# Reshaping a nanobody against a bacterial PhnB-like domain-containing protein

The target, a PhnB-like domain-containing protein: MQLVAYLLFDGNAEEAFDFYARCLGGKVTRLSRFGEAPPEMPMPPEMRDKVMHIRLEVGDAVLMASDAMSSMGPYEPIKSCSVAIQLDAPAEAERIFHALAEGGTVQMPIGETFWSARFGMLVDRYGVPWMVNCPPAQ

The starting nanobody: EVQLVESGGGLVQPGGSLTLSCAASGFTEFGIWMAWYRQAPGKKRELVAGVLLGFYEEYMDSVKGRFTISRDNAKNSVYLQMNSLRAEDTAVYYCAALPFESPKKLYWGQGTLVTVSS

Here is the predicted structure of the unmutated complex.
């Protein structure tokens, strides 16, 4: 069993995932667009260039997304949910936090806490909330 | 290998009900699109109902309110509940899936015959 977050974006999933691949040192391993779907599948013409499915791999970790279809109603931002990144290197945690935060909003600046060598919270430029955590070495 | 196995077809009187089942195997992840199509004699195959990403449902107009598509992710199965059946619903019903691994090719089952007749 594997738990994987599946995100919906407002038409910019590909740009977001390319950004995450750079920030996290990962790789986009799957990308398909609605216009590449078989003709038997009903597709609105305006969705032709939008992402039907995209997958990011960072080591063994996986993140997935689609662009929301207009038939799903108005796009709703991600609320009361965050993607948590846990890693062991404080310098790398700071780098990743600041990279993801570019163009976004810092909710809690990354820094040392009572139980963590580095912890920070942000919402990125695509509206995805993140937490970055580097636990104490020992 | 992706495989789709339909069941639940048969003979039913007008106004009756049937439940079609489709068991899918060979996916490493659940399918992006899973749907029921039908083909009546002398007609083109047409979409009846589909589910995108496990939650967005699409229905042809003539079955809205009578048919319900549903999905059991634990069994990797999709169902079509058909109520208030009419003679015009007589067709071979096909399960189709678009797996994540092969997003450009629909996979098809062998079909199950539904006959609605007095």
């Amino acid at each position: 069993m594997q738990l994987v977050a599946y995100l919906l974006f407002d038409g910019n999933a590909e740009e977001a995932f390319d950004f995450y691949a750079r920030c996290l040192g990962g790789k986009v391993t799957r990308l398909s667009r609605f216009g590449e779907a078989p003709p038997e599948m009903p597709m609105p013409p305006e969705m032709r260039d939008k992402v039907m499915h995209i997958r990011l791999e960072v080591g063994d970790a996986v993140l997935m997304a689609s662009d929301a279809m207009s038939s799903m109603g108005p796009y709703e931002p991600i609320k009361s949910c965050s993607v948590a990144i846990q890693l062991d290197a404080p310098a790398e945690a700071e780098r990743i936090f600041h990279a993801l935060a570019e163009g976004g909003t810092v909710q809690m600046p990354i820094g040392e806490t009572f139980w963590s060598a580095r912890f920070g919270m942000l919402v990125d430029r695509y509206g995805v909330p993140w937490m970055v955590n580097c636990p104490p070495a020992q | 290998e992706v495989q789709l196995v339909e069941s639940g077809g048969g003979l039913v009187q007008p106004g009756g009900s049937l439940t079609l089942s489709c068991a899918a195997s060979g996916f490493t992840e659940f399918g992006i699109w899973m749907a029921w199509y039908r083909q009546a004699p002398g007609k083109k195959r047409e979409l009846v109902a589909g589910v995108l990403l496990g939650f967005y449902e699409e229905y042809m107009d003539s079955v809205k309110g009578r048919f319900t598509i549903s999905r059991d992710n634990a069994k990797n199965s999709v169902y079509l509940q058909m109520n208030s059946l009419r003679a015009e619903d007589t067709a071979v019903y096909y399960c189709a899936a678009l797996p994540f691994e092969s997003p450009k090719k629909l996979y098809w089952g062998q079909g199950t015959l539904v006959t609605v007749s007095s």

The site spans target strands bearing Tyr6, Arg30, Met52 and His53, a helix bearing Glu36, and methionine-rich loops around Met41 and Met72. Numbering is sequential along each chain and follows no antibody scheme. Every structure and binding outcome here is a computational prediction, not a measurement.

## Along the target's strands

The first step makes I32A, F100M and P103V, where the original residues touch target Met52, His53 and Ser32, respectively. In this variant, the predicted interaction is about the same. Ala32 loses its contact, Met100 keeps target His53, and Val103 adds target Met52, so losses and gains may cancel. The starting nanobody remains the working design.

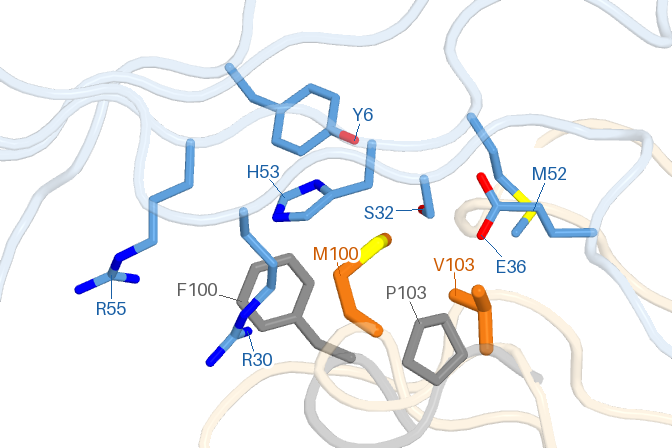
P103V and F100M near target Ser32, Met52 and His53, with old side chains gray, new ones orange and target residues blue. Each close-up shows one of several predicted models, with close polar atoms joined by dashes; the text goes by what most predictions agree on, which may be fewer bonds.

Next come L53D and P103A, replacing residues that rest against target Tyr6 and Ser32. The computed verdict on binding is unfavorable. No reliable bound arrangement emerges, so a penalty for burying aspartate's charge is only a guess.

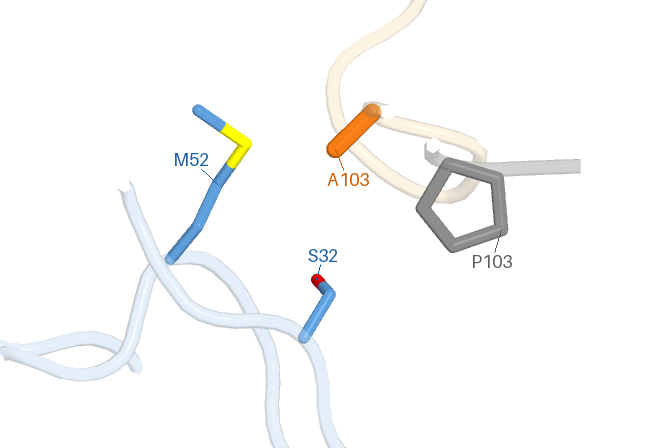
P103A beside target Ser32 and Met52.

E29R, L52R and L106F follow. Glu29 forms salt bridges with target Arg30 and Arg55, Leu52 touches target Met69, and Leu106 meets target Pro38 and Glu40. With these substitutions, predicted binding weakens. The nanobody cannot be placed with confidence, though repulsion between Arg29 and the target arginines is plausible.

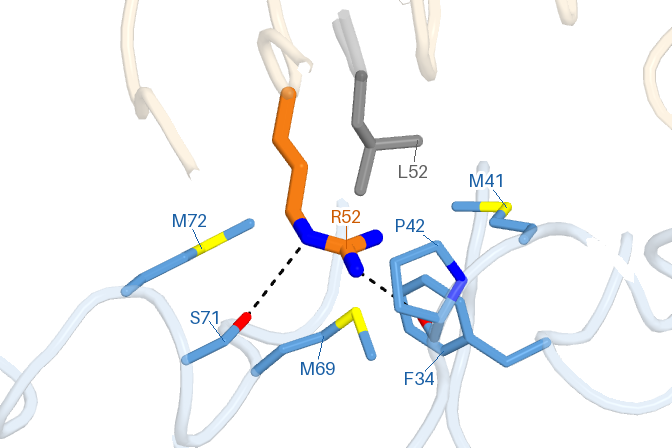
L52R among target Phe34, Met41, Met69 and Met72.

## CDR2 and the loop around target Met72

L53N replaces the leucine against target Tyr6, while Y56Q replaces a tyrosine that hydrogen-bonds to target Ser71 and touches Met72. The variant is predicted to be a better binder and becomes the working design. Asn53 hydrogen-bonds to target Tyr6 and Ser66. Gln56 lies against target Ala68, Met69 and Met72 and bonds to the Met69 backbone. Neutral amides probably suit these polar groups, though neither substitution is tested alone.

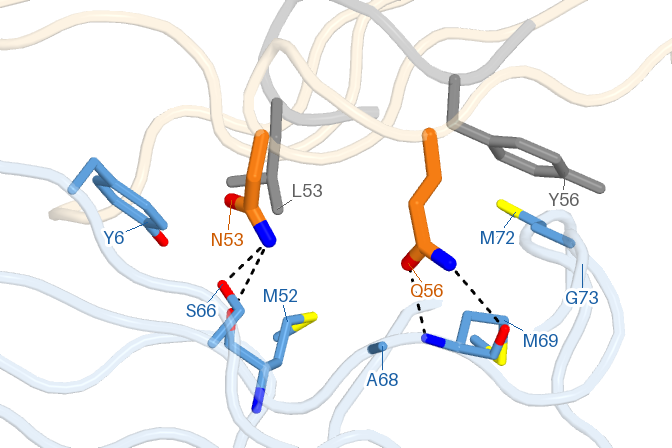
Y56Q and L53N with target Tyr6, Ser66, Ala68, Met69 and Met72.

The next step combines G54T, F100L and P103V. Phe100 touches target His53, while Gly54 and Pro103 currently have no steady partner. Predicted binding rises, and all three are carried forward. Thr54 reaches target Tyr6 and Leu8, Leu100 keeps target His53, and Val103 covers target Ser32 and Met52. The added packing may outweigh losses elsewhere, including the salt bridge to target Arg55.

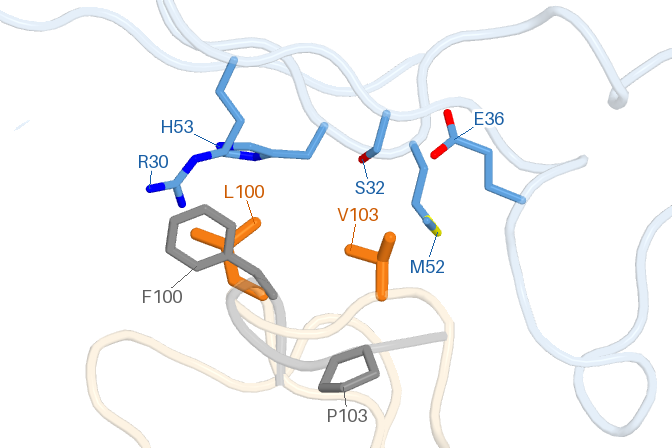
P103V and F100L near target Ser32, Met52 and His53, with the old binder overlaid on the new pose.

I32S, L52F and E58Q alter Ile32, against target Met52 and His53, and two residues touching target Met72. The modelled interaction is greatly weakened. Phe52 moves to target Phe34, Met41 and Met52, Gln58 only grazes the surface, and Ser32 disengages. Lost packing on target Met72 and a broken salt bridge to Arg30 may both contribute.

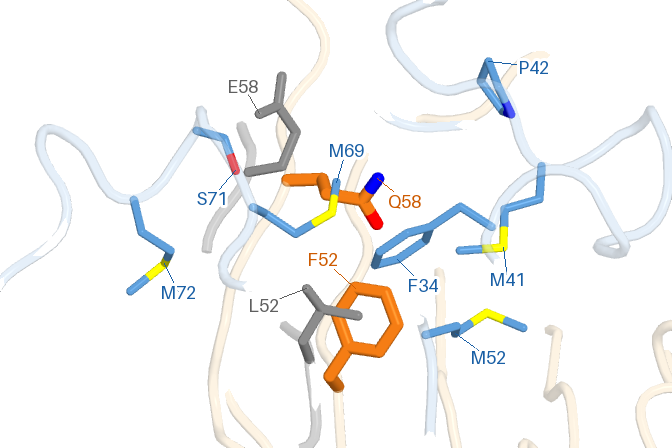
L52F and E58Q among target Phe34, Met41, Met52 and Met72.

## CDR3 and the stretch from target Glu36 to Pro42

I32T, L98I and L106V change the same isoleucine and two leucines on target Pro38, with Leu106 also meeting target Glu40. The predicted effect is unfavorable. Ile98 and Val106 reach target Met41, but Thr32 holds no steady contact and the nanobody shifts. That movement may be the cost, as Glu29 leaves target Arg30 and Trp33 leaves target Met41 and Pro42.

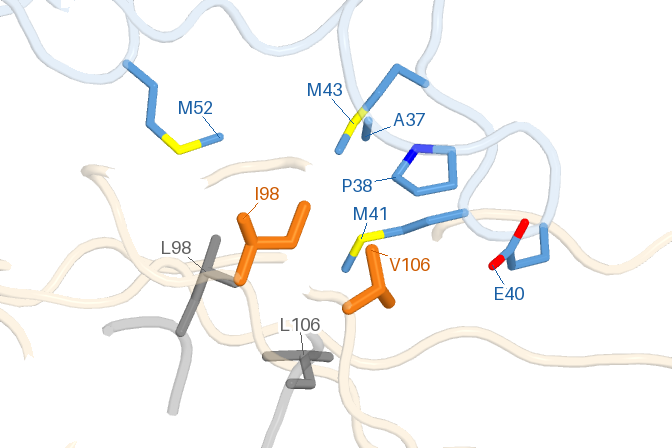
L98I and L106V near target Pro38, Glu40, Met41 and Met52.

Q56W, L100W and V103Y put aromatic rings where the old residues meet the target's Met69 loop, His53, and Ser32 and Met52, respectively. With them, computed binding weakens sharply. New hydrogen bonds reach target Ser71 and Glu36, but the Met69 backbone bond disappears, and Trp33 and Leu52 leave target Met72. The extra bulk may disturb the surrounding fit.

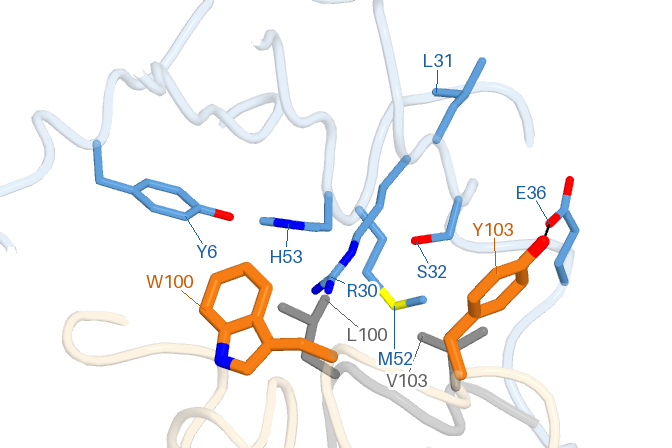
V103Y and L100W with target Tyr6, Ser32, Glu36 and His53.

G31L and E57T replace a glycine with no steady partner and a glutamate that brushes target Met72. The variant is predicted to be a far worse binder than the working design. Neither new residue gains a contact, and the small changes elsewhere offer no clear explanation. CDR1 may need glycine's backbone freedom.

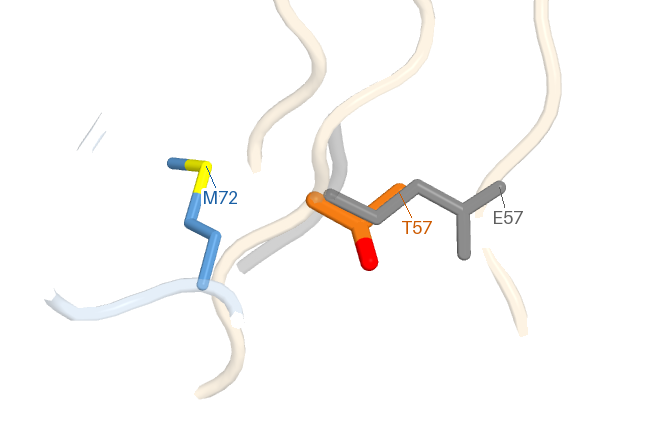
E57T beside target Met72.

E57T returns with L98I and K104R. Leu98 rests on target Pro38, and Lys104 only skims target Glu36 and Pro38. Expected binding rises, and all three join the working design. Arg104 forms a salt bridge with target Glu36, Ile98 adds target Met41, and Thr57 stays peripheral. The CDR3 contacts are the likeliest cause. E57T and L98I both appeared in losing combinations, showing how little a group's result says about each member.

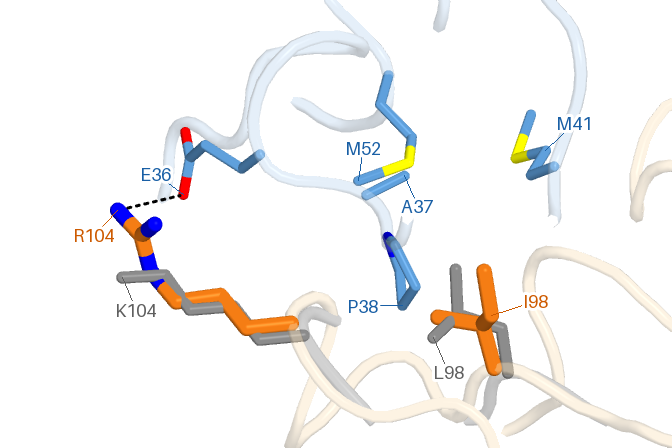
L98I and K104R near target Glu36, Pro38 and Met41.

L100G and R104K change the residues facing target His53 and Glu36. In this variant, the predicted interaction is much weaker. Gly100 hardly reaches the target, and Lys104 touches target Glu36 without a salt bridge. New polar contacts from binder Glu29 apparently cannot compensate.

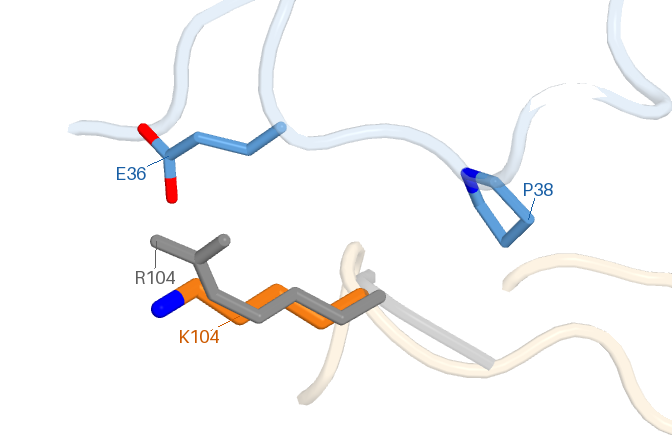
R104K beside target Glu36 and Pro38.

## CDR1 and its neighboring loops

E29D shortens the partner of target Arg30, and I32P replaces the isoleucine on target Met52. The computed call is unfavorable. Both interactions survive, so contacts do not explain the result, although proline may strain the loop.

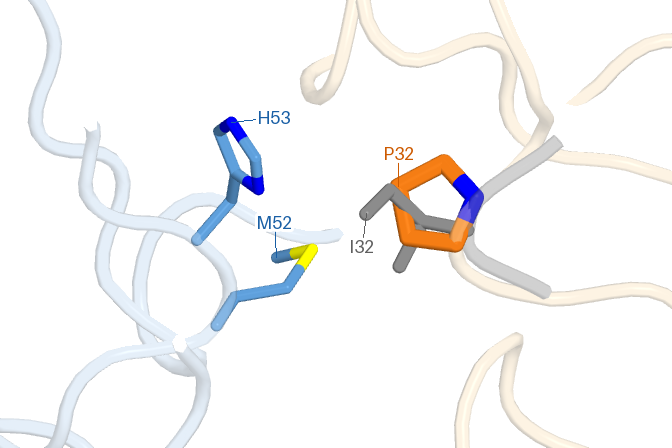
I32P beside target Met52 and His53.

F30V, E58V and I98V come next. Phe30 grazes target Tyr6 and His53, Glu58 touches target Met72, and Ile98 spans target Pro38 and Met41. With the valines, predicted binding weakens greatly. Val58 keeps its partner, but Val30 has none and Val98 loses target Met41. Shorter side chains may leave gaps, though these modest changes hardly account for so large a drop.

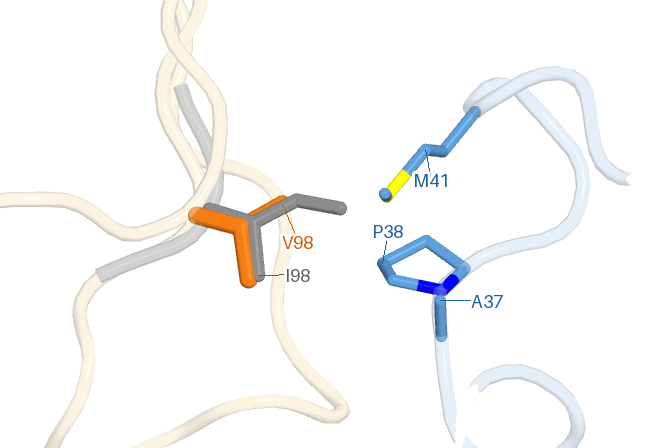
I98V near target Ala37, Pro38 and Met41.

I32A, L100M and K105R alter residues touching target Met52, His53 and, faintly, Pro38. The variant is modelled as a worse binder than the working design. Met100 and Arg105 behave like their predecessors, while Ala32 scarcely reaches target Met52. That loss may matter, although the first step tolerated I32A, perhaps because P103V arrived with it.

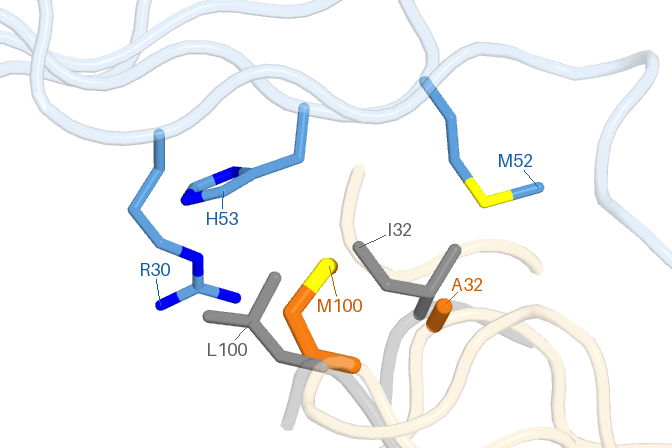
L100M and I32A with target Arg30, Met52 and His53.

E29F, I32S and T54S replace the partners of target Arg30, Met52 and Leu8. Given these substitutions, predicted binding drops. None of the new residues keeps a steady contact, and Trp33 leaves target Pro42 and Met72. Lost charge pairing and lost packing probably share the blame.

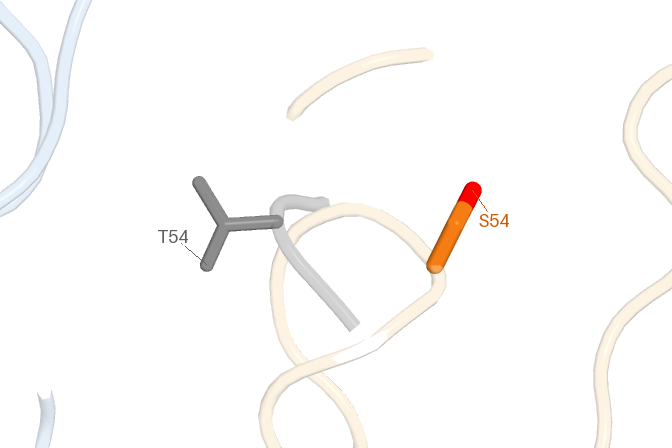
T54S, with the old binder overlaid on the new pose and no target residue near enough to draw.

E29F then joins N53L and R104K, at positions making salt bridges to target Arg30 and Glu36 and a hydrogen bond to target Tyr6. The computed interaction is greatly weakened. Phe29 disengages, while Leu53 and Lys104 merely touch their partners. All those polar bonds vanish, suggesting that contact alone cannot replace them.

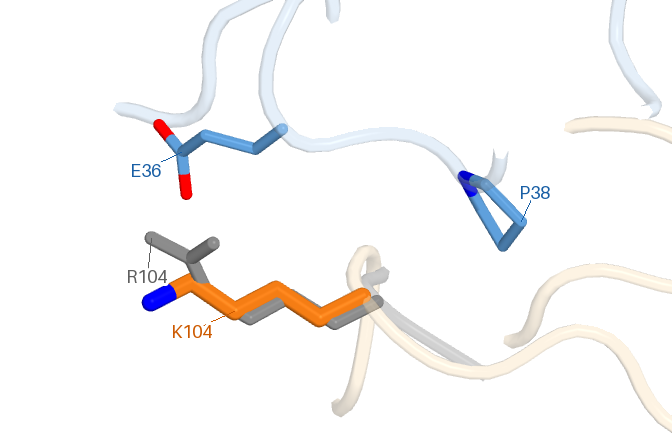
R104K with target Glu36 and Pro38.

I32W, W33K and N53E change Ile32 on target Met52, Trp33 against target Met41, Pro42 and Met72, and Asn53 at target Tyr6. The predicted effect is strongly unfavorable. There is no trustworthy pose to inspect, but placing charges near so much nonpolar surface is probably costly.

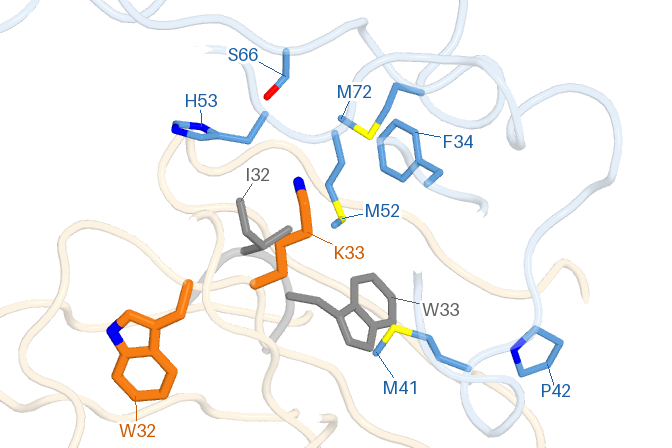
W33K and I32W among target Met41, Pro42, Met52 and Met72.

## The interface as a whole

The best design carries L53N, G54T, Y56Q, E57T, L98I, F100L, P103V and K104R. It is predicted to bind far better than the starting nanobody, with moderate confidence in the modelled interface.

Its sequence: EVQLVESGGGLVQPGGSLTLSCAASGFTEFGIWMAWYRQAPGKKRELVAGVLNTFQTEYMDSVKGRFTISRDNAKNSVYLQMNSLRAEDTAVYYCAAIPLESVRKLYWGQGTLVTVSS

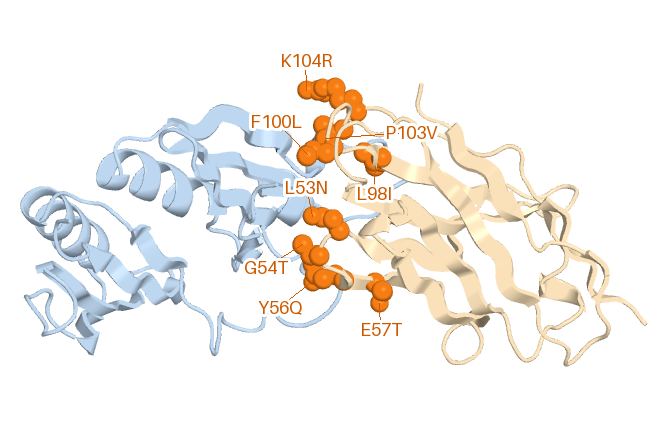
The whole final complex, with the target pale blue, the binder pale orange and side chains that differ from the start as orange spheres.

The predictions favor a hydrophobic center fitted to the target's methionines and prolines. Binder Trp33, Leu52, Ile98 and Leu106 cover the target's loops, Ile32 and Val103 meet target Met52, and Leu100 rests on target His53. Framework residues Tyr37 and Leu47, never varied, engage target Glu40 and Pro42.

Around that center, they favor matched polar groups: glutamate at binder position 29 for target Arg30, arginine at 104 for target Glu36, and neutral amides at 53 and 56 for target Tyr6 and the Met69 backbone. Threonine at 54 adds packing against target Leu8.

Because substitutions always come in groups, each preference is an inference. With that caution, the predictions argue against combinations that put charges at binder positions 33, 52 or 53, remove the salt bridges, trim the side chains at 32 or 98, strip 100 down to glycine, enlarge Gly31, or crowd 56, 100 and 103 with aromatic rings.